Student: How can a small helical protein grip a site that mixes exposed hydrophobic side chains, open backbone and positively charged arginines? The target is the SUMO-conjugating enzyme UBC9, and the binder has 64 residues.

Target sequence: MSGIALSRLAQERKAWRKDHPFGFVAVPTKNPDGTMNLMNWECAIPGKKGVRGAAGLLPLGIPAVRDSHPCKFEPPLFHPNVYPSGTVCLSILEEDKDWRPAITIKQILLGIQELLNEPNIQDPAQAEAYTIYCQNRVEYEKRVRAQAKKFAPS

Starting binder: NDSDISPEEYVLALIELEFDYKEEGDSGEKREIRERYQRIAKRLAKLDPKLAEKYRRRLEKLAQ

Tutor: It has to complement each kind of surface, mainly with its first helix. All the structures and binding effects we discuss are computed, not measured. Swapped residues always belong to the binder, and their contact partners to UBC9. Each design is compared with the template, the best so far.

Student: What does Glu16 to Gln do, in the first helix?

Tutor: It is superior by the score and becomes the template. Gln gives up a salt bridge to target Arg13, keeps hydrogen bonds to Trp16 and the Ala26 backbone, and adds contact with Val25. A neutral amide, which can both donate and accept hydrogen bonds, may suit this partly hydrophobic spot.

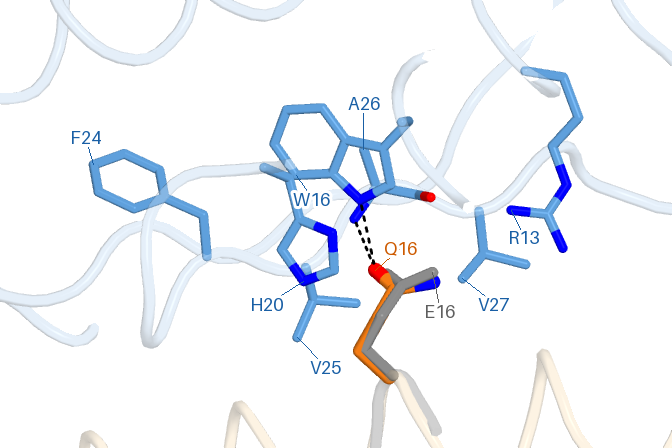
Glu16 to Gln near target Arg13, Trp16 and Ala26, with the old side chain gray, the new orange and target residues blue. These views use one predicted model apiece and draw its polar contacts as dashes; some don't hold up in repeat predictions, and the text doesn't count them.

Student: And Glu9 to Tyr, Phe19 to Glu and Glu23 to Phe, along that helix?

Tutor: That design is far inferior by the score, with no reliable binding pose. In the template, Glu9 lies against target Phe22 and Pro46, Phe19 meets Val27, and Glu23 pairs with Arg13. Disturbing any of these could be responsible.

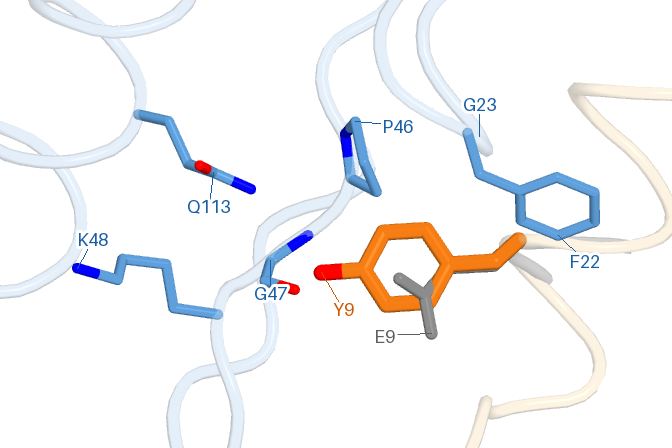
Glu9 to Tyr, laid onto the earlier pose, near target Phe22 and Pro46.

Student: What about Asp20 to Tyr, also in the first helix?

Tutor: By the score it is much inferior, and the binder's placement becomes uncertain. Asp20 only grazes target Arg17 in this template, but a bulky, neutral ring probably suits that positive neighborhood poorly.

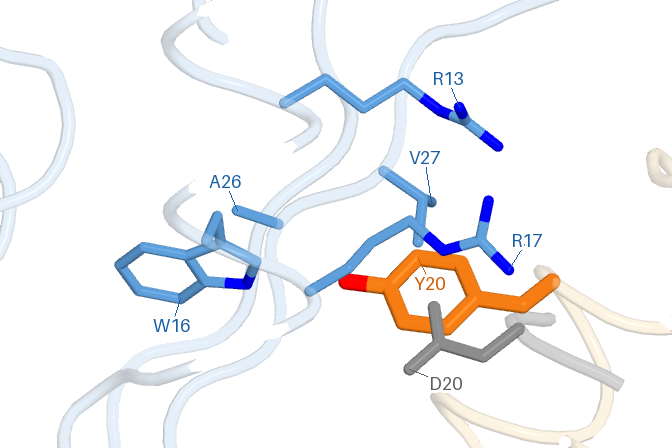
Asp20 to Tyr near target Arg13 and Arg17.

Student: Suppose we combine Gln16 to Met, Phe19 to Asn and, in the third helix, Leu51 to Val?

Tutor: The result is far inferior by the score, without a dependable pose. Met cannot replace Gln16's hydrogen bonds, and Asn offers target Val27 little hydrophobic surface. Leu51 has no stable contact here, but the blame cannot be divided.

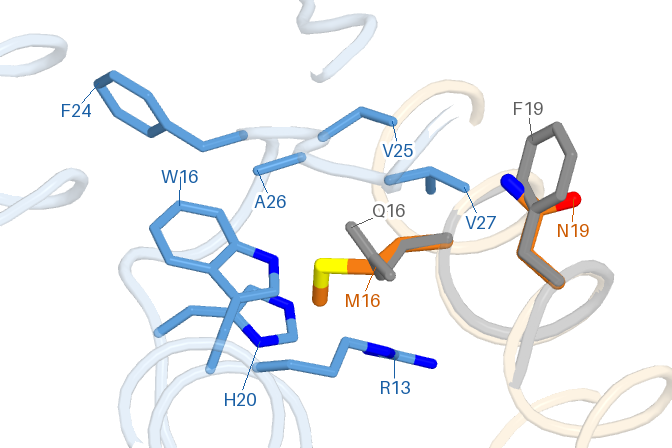
Gln16 to Met and Phe19 to Asn, laid onto the earlier pose, near target Trp16, Ala26 and Val27.

Student: How do Leu12 to His and Ala13 to Leu fare, midway along the first helix?

Tutor: They are inferior by the score, by a wide margin, and no pose is convincing. Leu12 rests on target Gly23, Val25, Ala44, Pro46 and Pro153, and Ala13 on Phe22. A polar ring or extra bulk may not fit there.

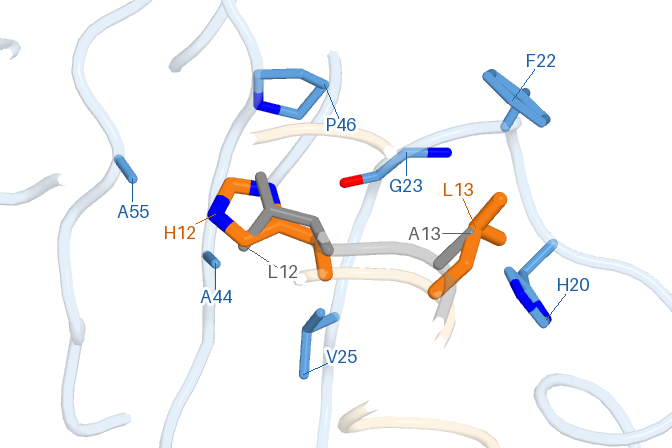
Leu12 to His and Ala13 to Leu near target Phe22, Val25 and Pro46.

Student: Take Asp4 to Met in the opening loop, with Glu29 to Ala and Ile33 to Ala in the second helix.

Tutor: This design is inferior by the score. Met4 adds packing and a backbone hydrogen bond with target Lys49, while positions 29 and 33 have little contact to lose. The contacts do not explain the decline.

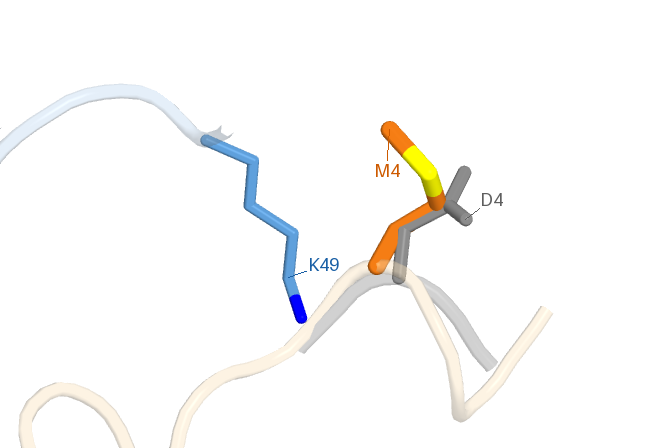
Asp4 to Met beside target Lys49.

Student: What about Leu12 to Gly, Glu23 to Asp and, in the third helix, Lys54 to Arg?

Tutor: Together they are superior by the score, so the template takes all three. Gly12 loses most of leucine's packing. Asp23 leaves target Met36 but pairs with both Arg13 and Arg17, and Arg54 keeps lysine's contacts with Ser154. Binder Asp20 also regains a salt bridge to Arg17. Removing bulk may let the helix settle differently, though no swap is isolated.

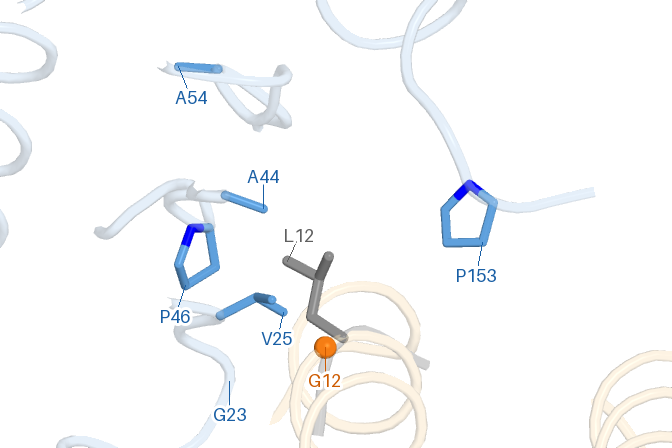
Leu12 to Gly near target Gly23, Val25 and Pro46.

Student: And Asp20 to Ser?

Tutor: That alone is far inferior by the score. The salt bridge to target Arg17 disappears, and Ser hardly reaches it. With both large Tyr and small Ser faring badly, the negative charge seems to matter.

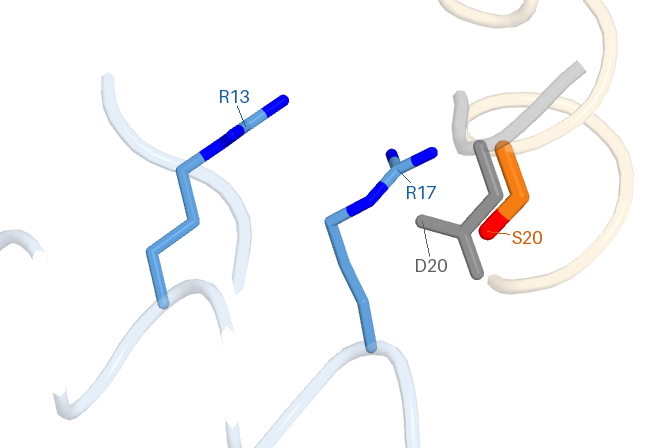
Asp20 to Ser near target Arg13 and Arg17.

Student: How about Glu8 to Asn, Glu9 to Arg and Gly12 to Ala, early in the first helix?

Tutor: By the score, the combination is greatly inferior. Asn8 still meets target Pro153, Arg9 adds a hydrogen bond to the Gly47 backbone, and Ala12 touches Gly23. However, binder Ile40 leaves target Phe22, and binder Leu51 leaves Pro153 and Ser154, suggesting a shift in the overall fit.

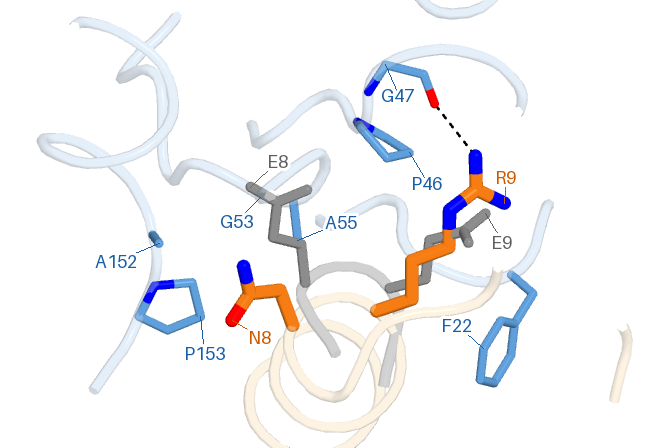
Glu9 to Arg and Glu8 to Asn near target Phe22, Gly47 and Pro153.

Student: What if we reverse two swaps, Gly12 to Leu and Arg54 to Lys?

Tutor: The reversal is inferior by the score. Leu12 recovers its hydrophobic packing and Lys54 holds target Ser154, but binder Leu51 loses the target's tail. So Gly12, Arg54 or both contribute, even though leucine touches more than glycine.

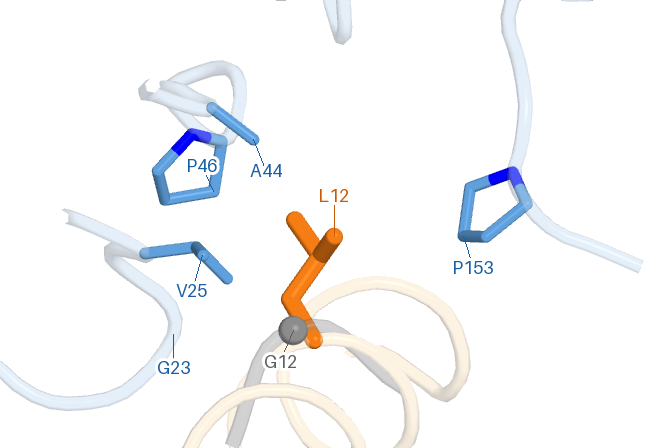
Gly12 to Leu near target Val25, Pro46 and Pro153.

Student: And Glu8 to Thr with Tyr10 to Phe, near the start of the first helix?

Tutor: This pair is superior by the score and joins the template. Glu8 met only target Pro153. Thr also nestles against Pro46, Ala55, Gly56 and Leu57, and hydrogen-bonds to the backbone of Ala54 and Ala55. Its methyl and hydroxyl plausibly suit this mixed pocket. Phe10 keeps tyrosine's contact with Phe22, and its share of the gain is unknown.

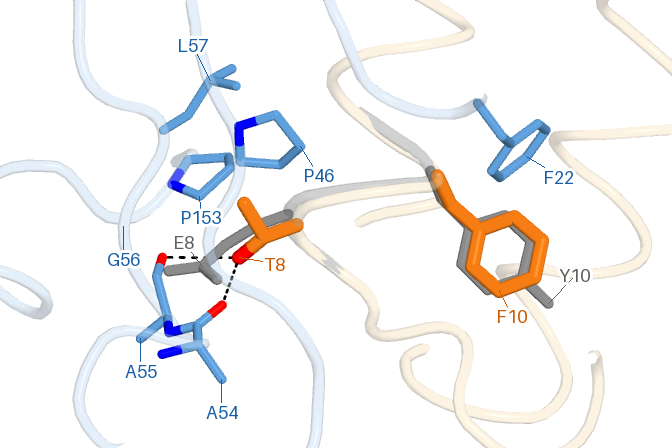
Glu8 to Thr and Tyr10 to Phe near target Phe22, Ala54, Ala55 and Pro153.

Student: What does Thr8 to Leu do?

Tutor: It proves far inferior by the score. Leu loses both hydrogen bonds and touches only target Ala55 and Pro153. The pocket apparently favors a compact side chain with a hydroxyl.

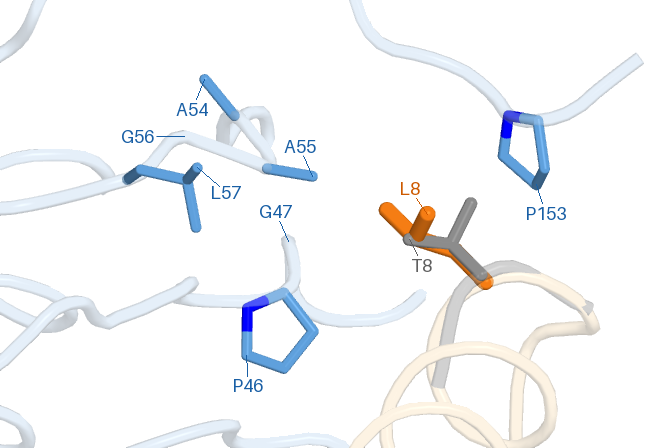
Thr8 to Leu near target Ala54, Ala55 and Pro153.

Student: Consider Ala13 to Leu with two second-helix swaps, Ile33 to Phe and Arg43 to Asn.

Tutor: The design is much inferior by the score and has no trustworthy pose. Ile33 and Arg43 merely brush the target, whereas Ala13 sits against Phe22. Crowding by Leu13 is a reasonable suspect, though it never appears alone.

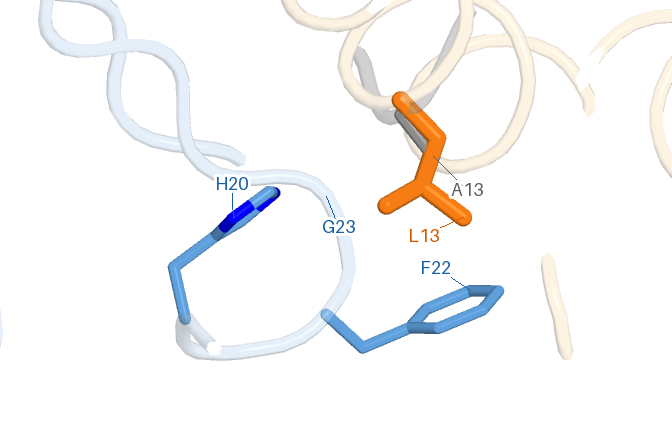
Ala13 to Leu near target His20 and Phe22.

Student: What about Asp4 to Arg and Ser6 to Gln in the opening loop, plus Asp23 to Leu?

Tutor: These are far inferior by the score. The loop's contacts with target Lys49 change little, but Leu23 cannot keep the salt bridge to Arg13. Binder Thr8 also loses part of its hold, so the cost may be spread out.

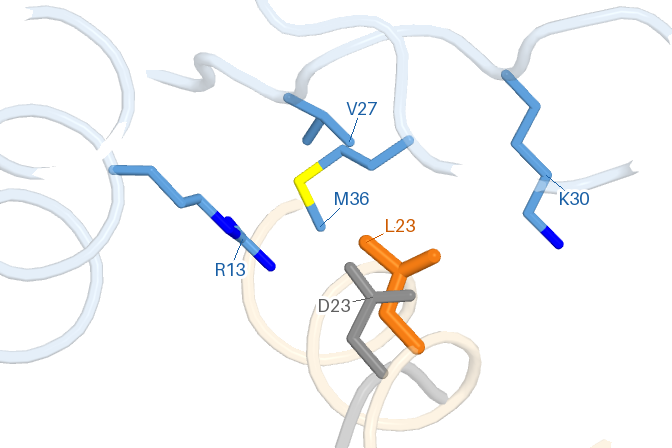
Asp23 to Leu near target Arg13, Val27 and Met36.

Student: And Asp4 to Gln with Glu9 to Val?

Tutor: The score marks them as greatly inferior. Gln4, like Asp, only skims target Lys49. Val9 keeps Phe22 but loses Pro46, and binder Thr8 loses both hydrogen bonds. The short, branched valine may unsettle this end of the helix.

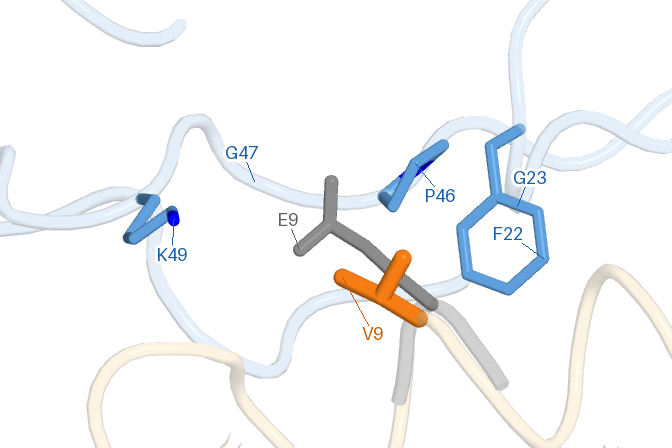
Glu9 to Val near target Phe22 and Pro46.

Student: How do Ile15 to Trp, Gln16 to Asn and Phe19 to Glu fare, in the middle of that helix?

Tutor: They come out inferior by the score. Trp15 extends from target Val25 to Glu42, Ala44 and Leu57. Asn16 bonds to Trp16, His20 and the Phe24 backbone but loses Ala26, while Glu19 loses Val25. Binder Thr8's hydrogen bonds vanish too, perhaps outweighing the added contacts.

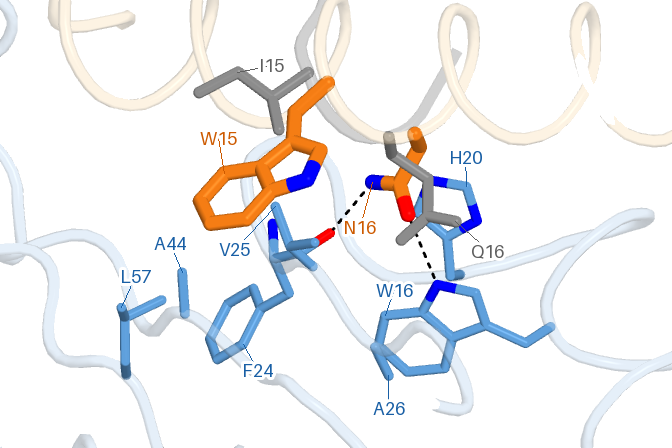
Gln16 to Asn and Ile15 to Trp near target Trp16, His20, Val25 and Leu57.

Student: What about Asp4 to Glu, with Arg36 to Tyr in the second helix?

Tutor: By the score, that is inferior. Glu4 now lies against target Lys49 and Tyr36 grazes Phe22, but binder Thr8 loses its bond to Ala54, a possible explanation.

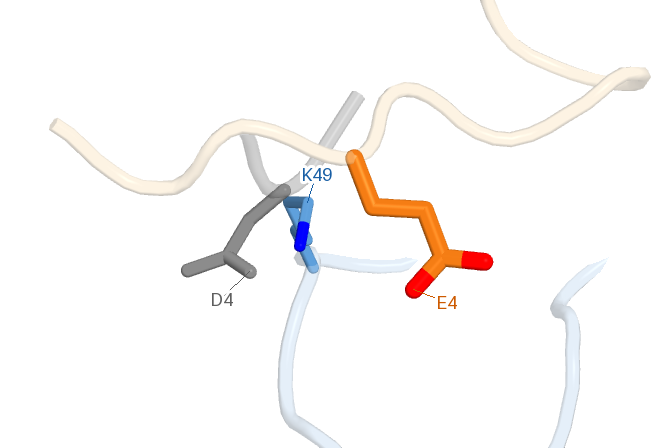
Asp4 to Glu beside target Lys49.

Student: And Ala13 to Val, with Tyr55 to Phe in the third helix?

Tutor: That design is far inferior by the score. Val13 still meets target Phe22, and Phe55 loses a faint contact with Pro153. Binder Thr8 loses both hydrogen bonds, perhaps because the larger Val13 displaces the helix.

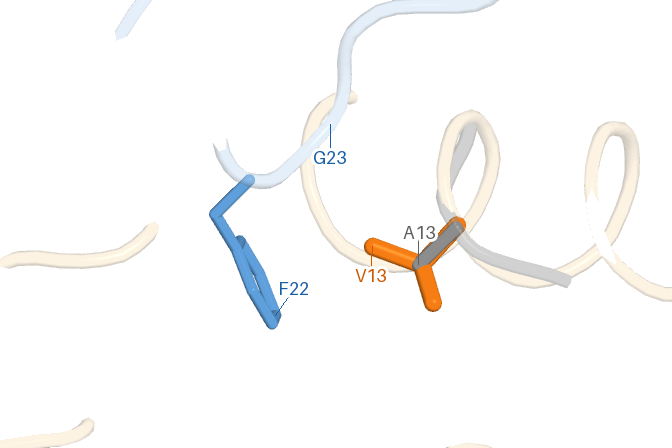
Ala13 to Val near target Phe22 and Gly23.

Student: Which design is best overall?

Tutor: The template carrying Thr8, Phe10, Gly12, Gln16, Asp23 and Arg54. It is far superior to the start by the score, with a confidently predicted interface.

Final binder: NDSDISPTEFVGALIQLEFDYKDEGDSGEKREIRERYQRIAKRLAKLDPKLAERYRRRLEKLAQ

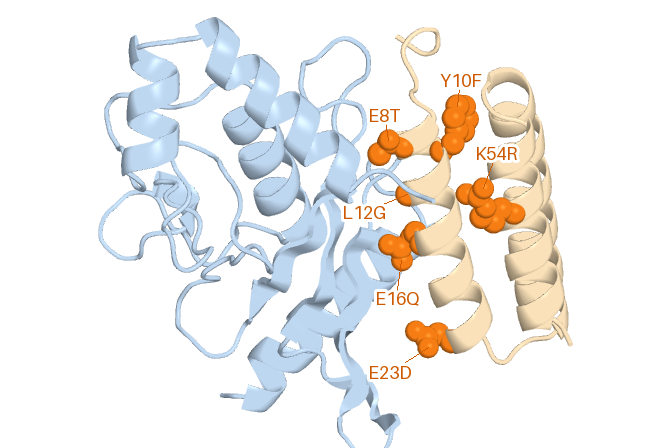
The final complex, with the target pale blue, the binder pale orange and side chains that differ from the start as orange spheres.

Student: So what does this target want from a binder?

Tutor: The predictions favor a first helix with compact, hydrogen-bonding Thr8 at target Ala54 and Ala55, and neutral Gln16 at Trp16 and Ala26. Acids at binder positions 20, 23 and 24 face the target's Arg13 and Arg17. Binder Ile5, Glu9, Phe10, Ala13 and Ile40 surround target Phe22, while hydrophobic Ile15 and Phe19 cover the strand bearing Val25 and Val27. Gly12 is favored together with Arg54, which meets the target's tail.

The predictions argue against removing Asp20's charge or putting leucine at position 8. Less certainly, since those swaps come in groups, they discourage bulk at 12 and 13, polar residues at 19 and hydrophobic ones at 23. Extra contacts are no guarantee, especially when they come with the loss of Thr8's hydrogen bonds.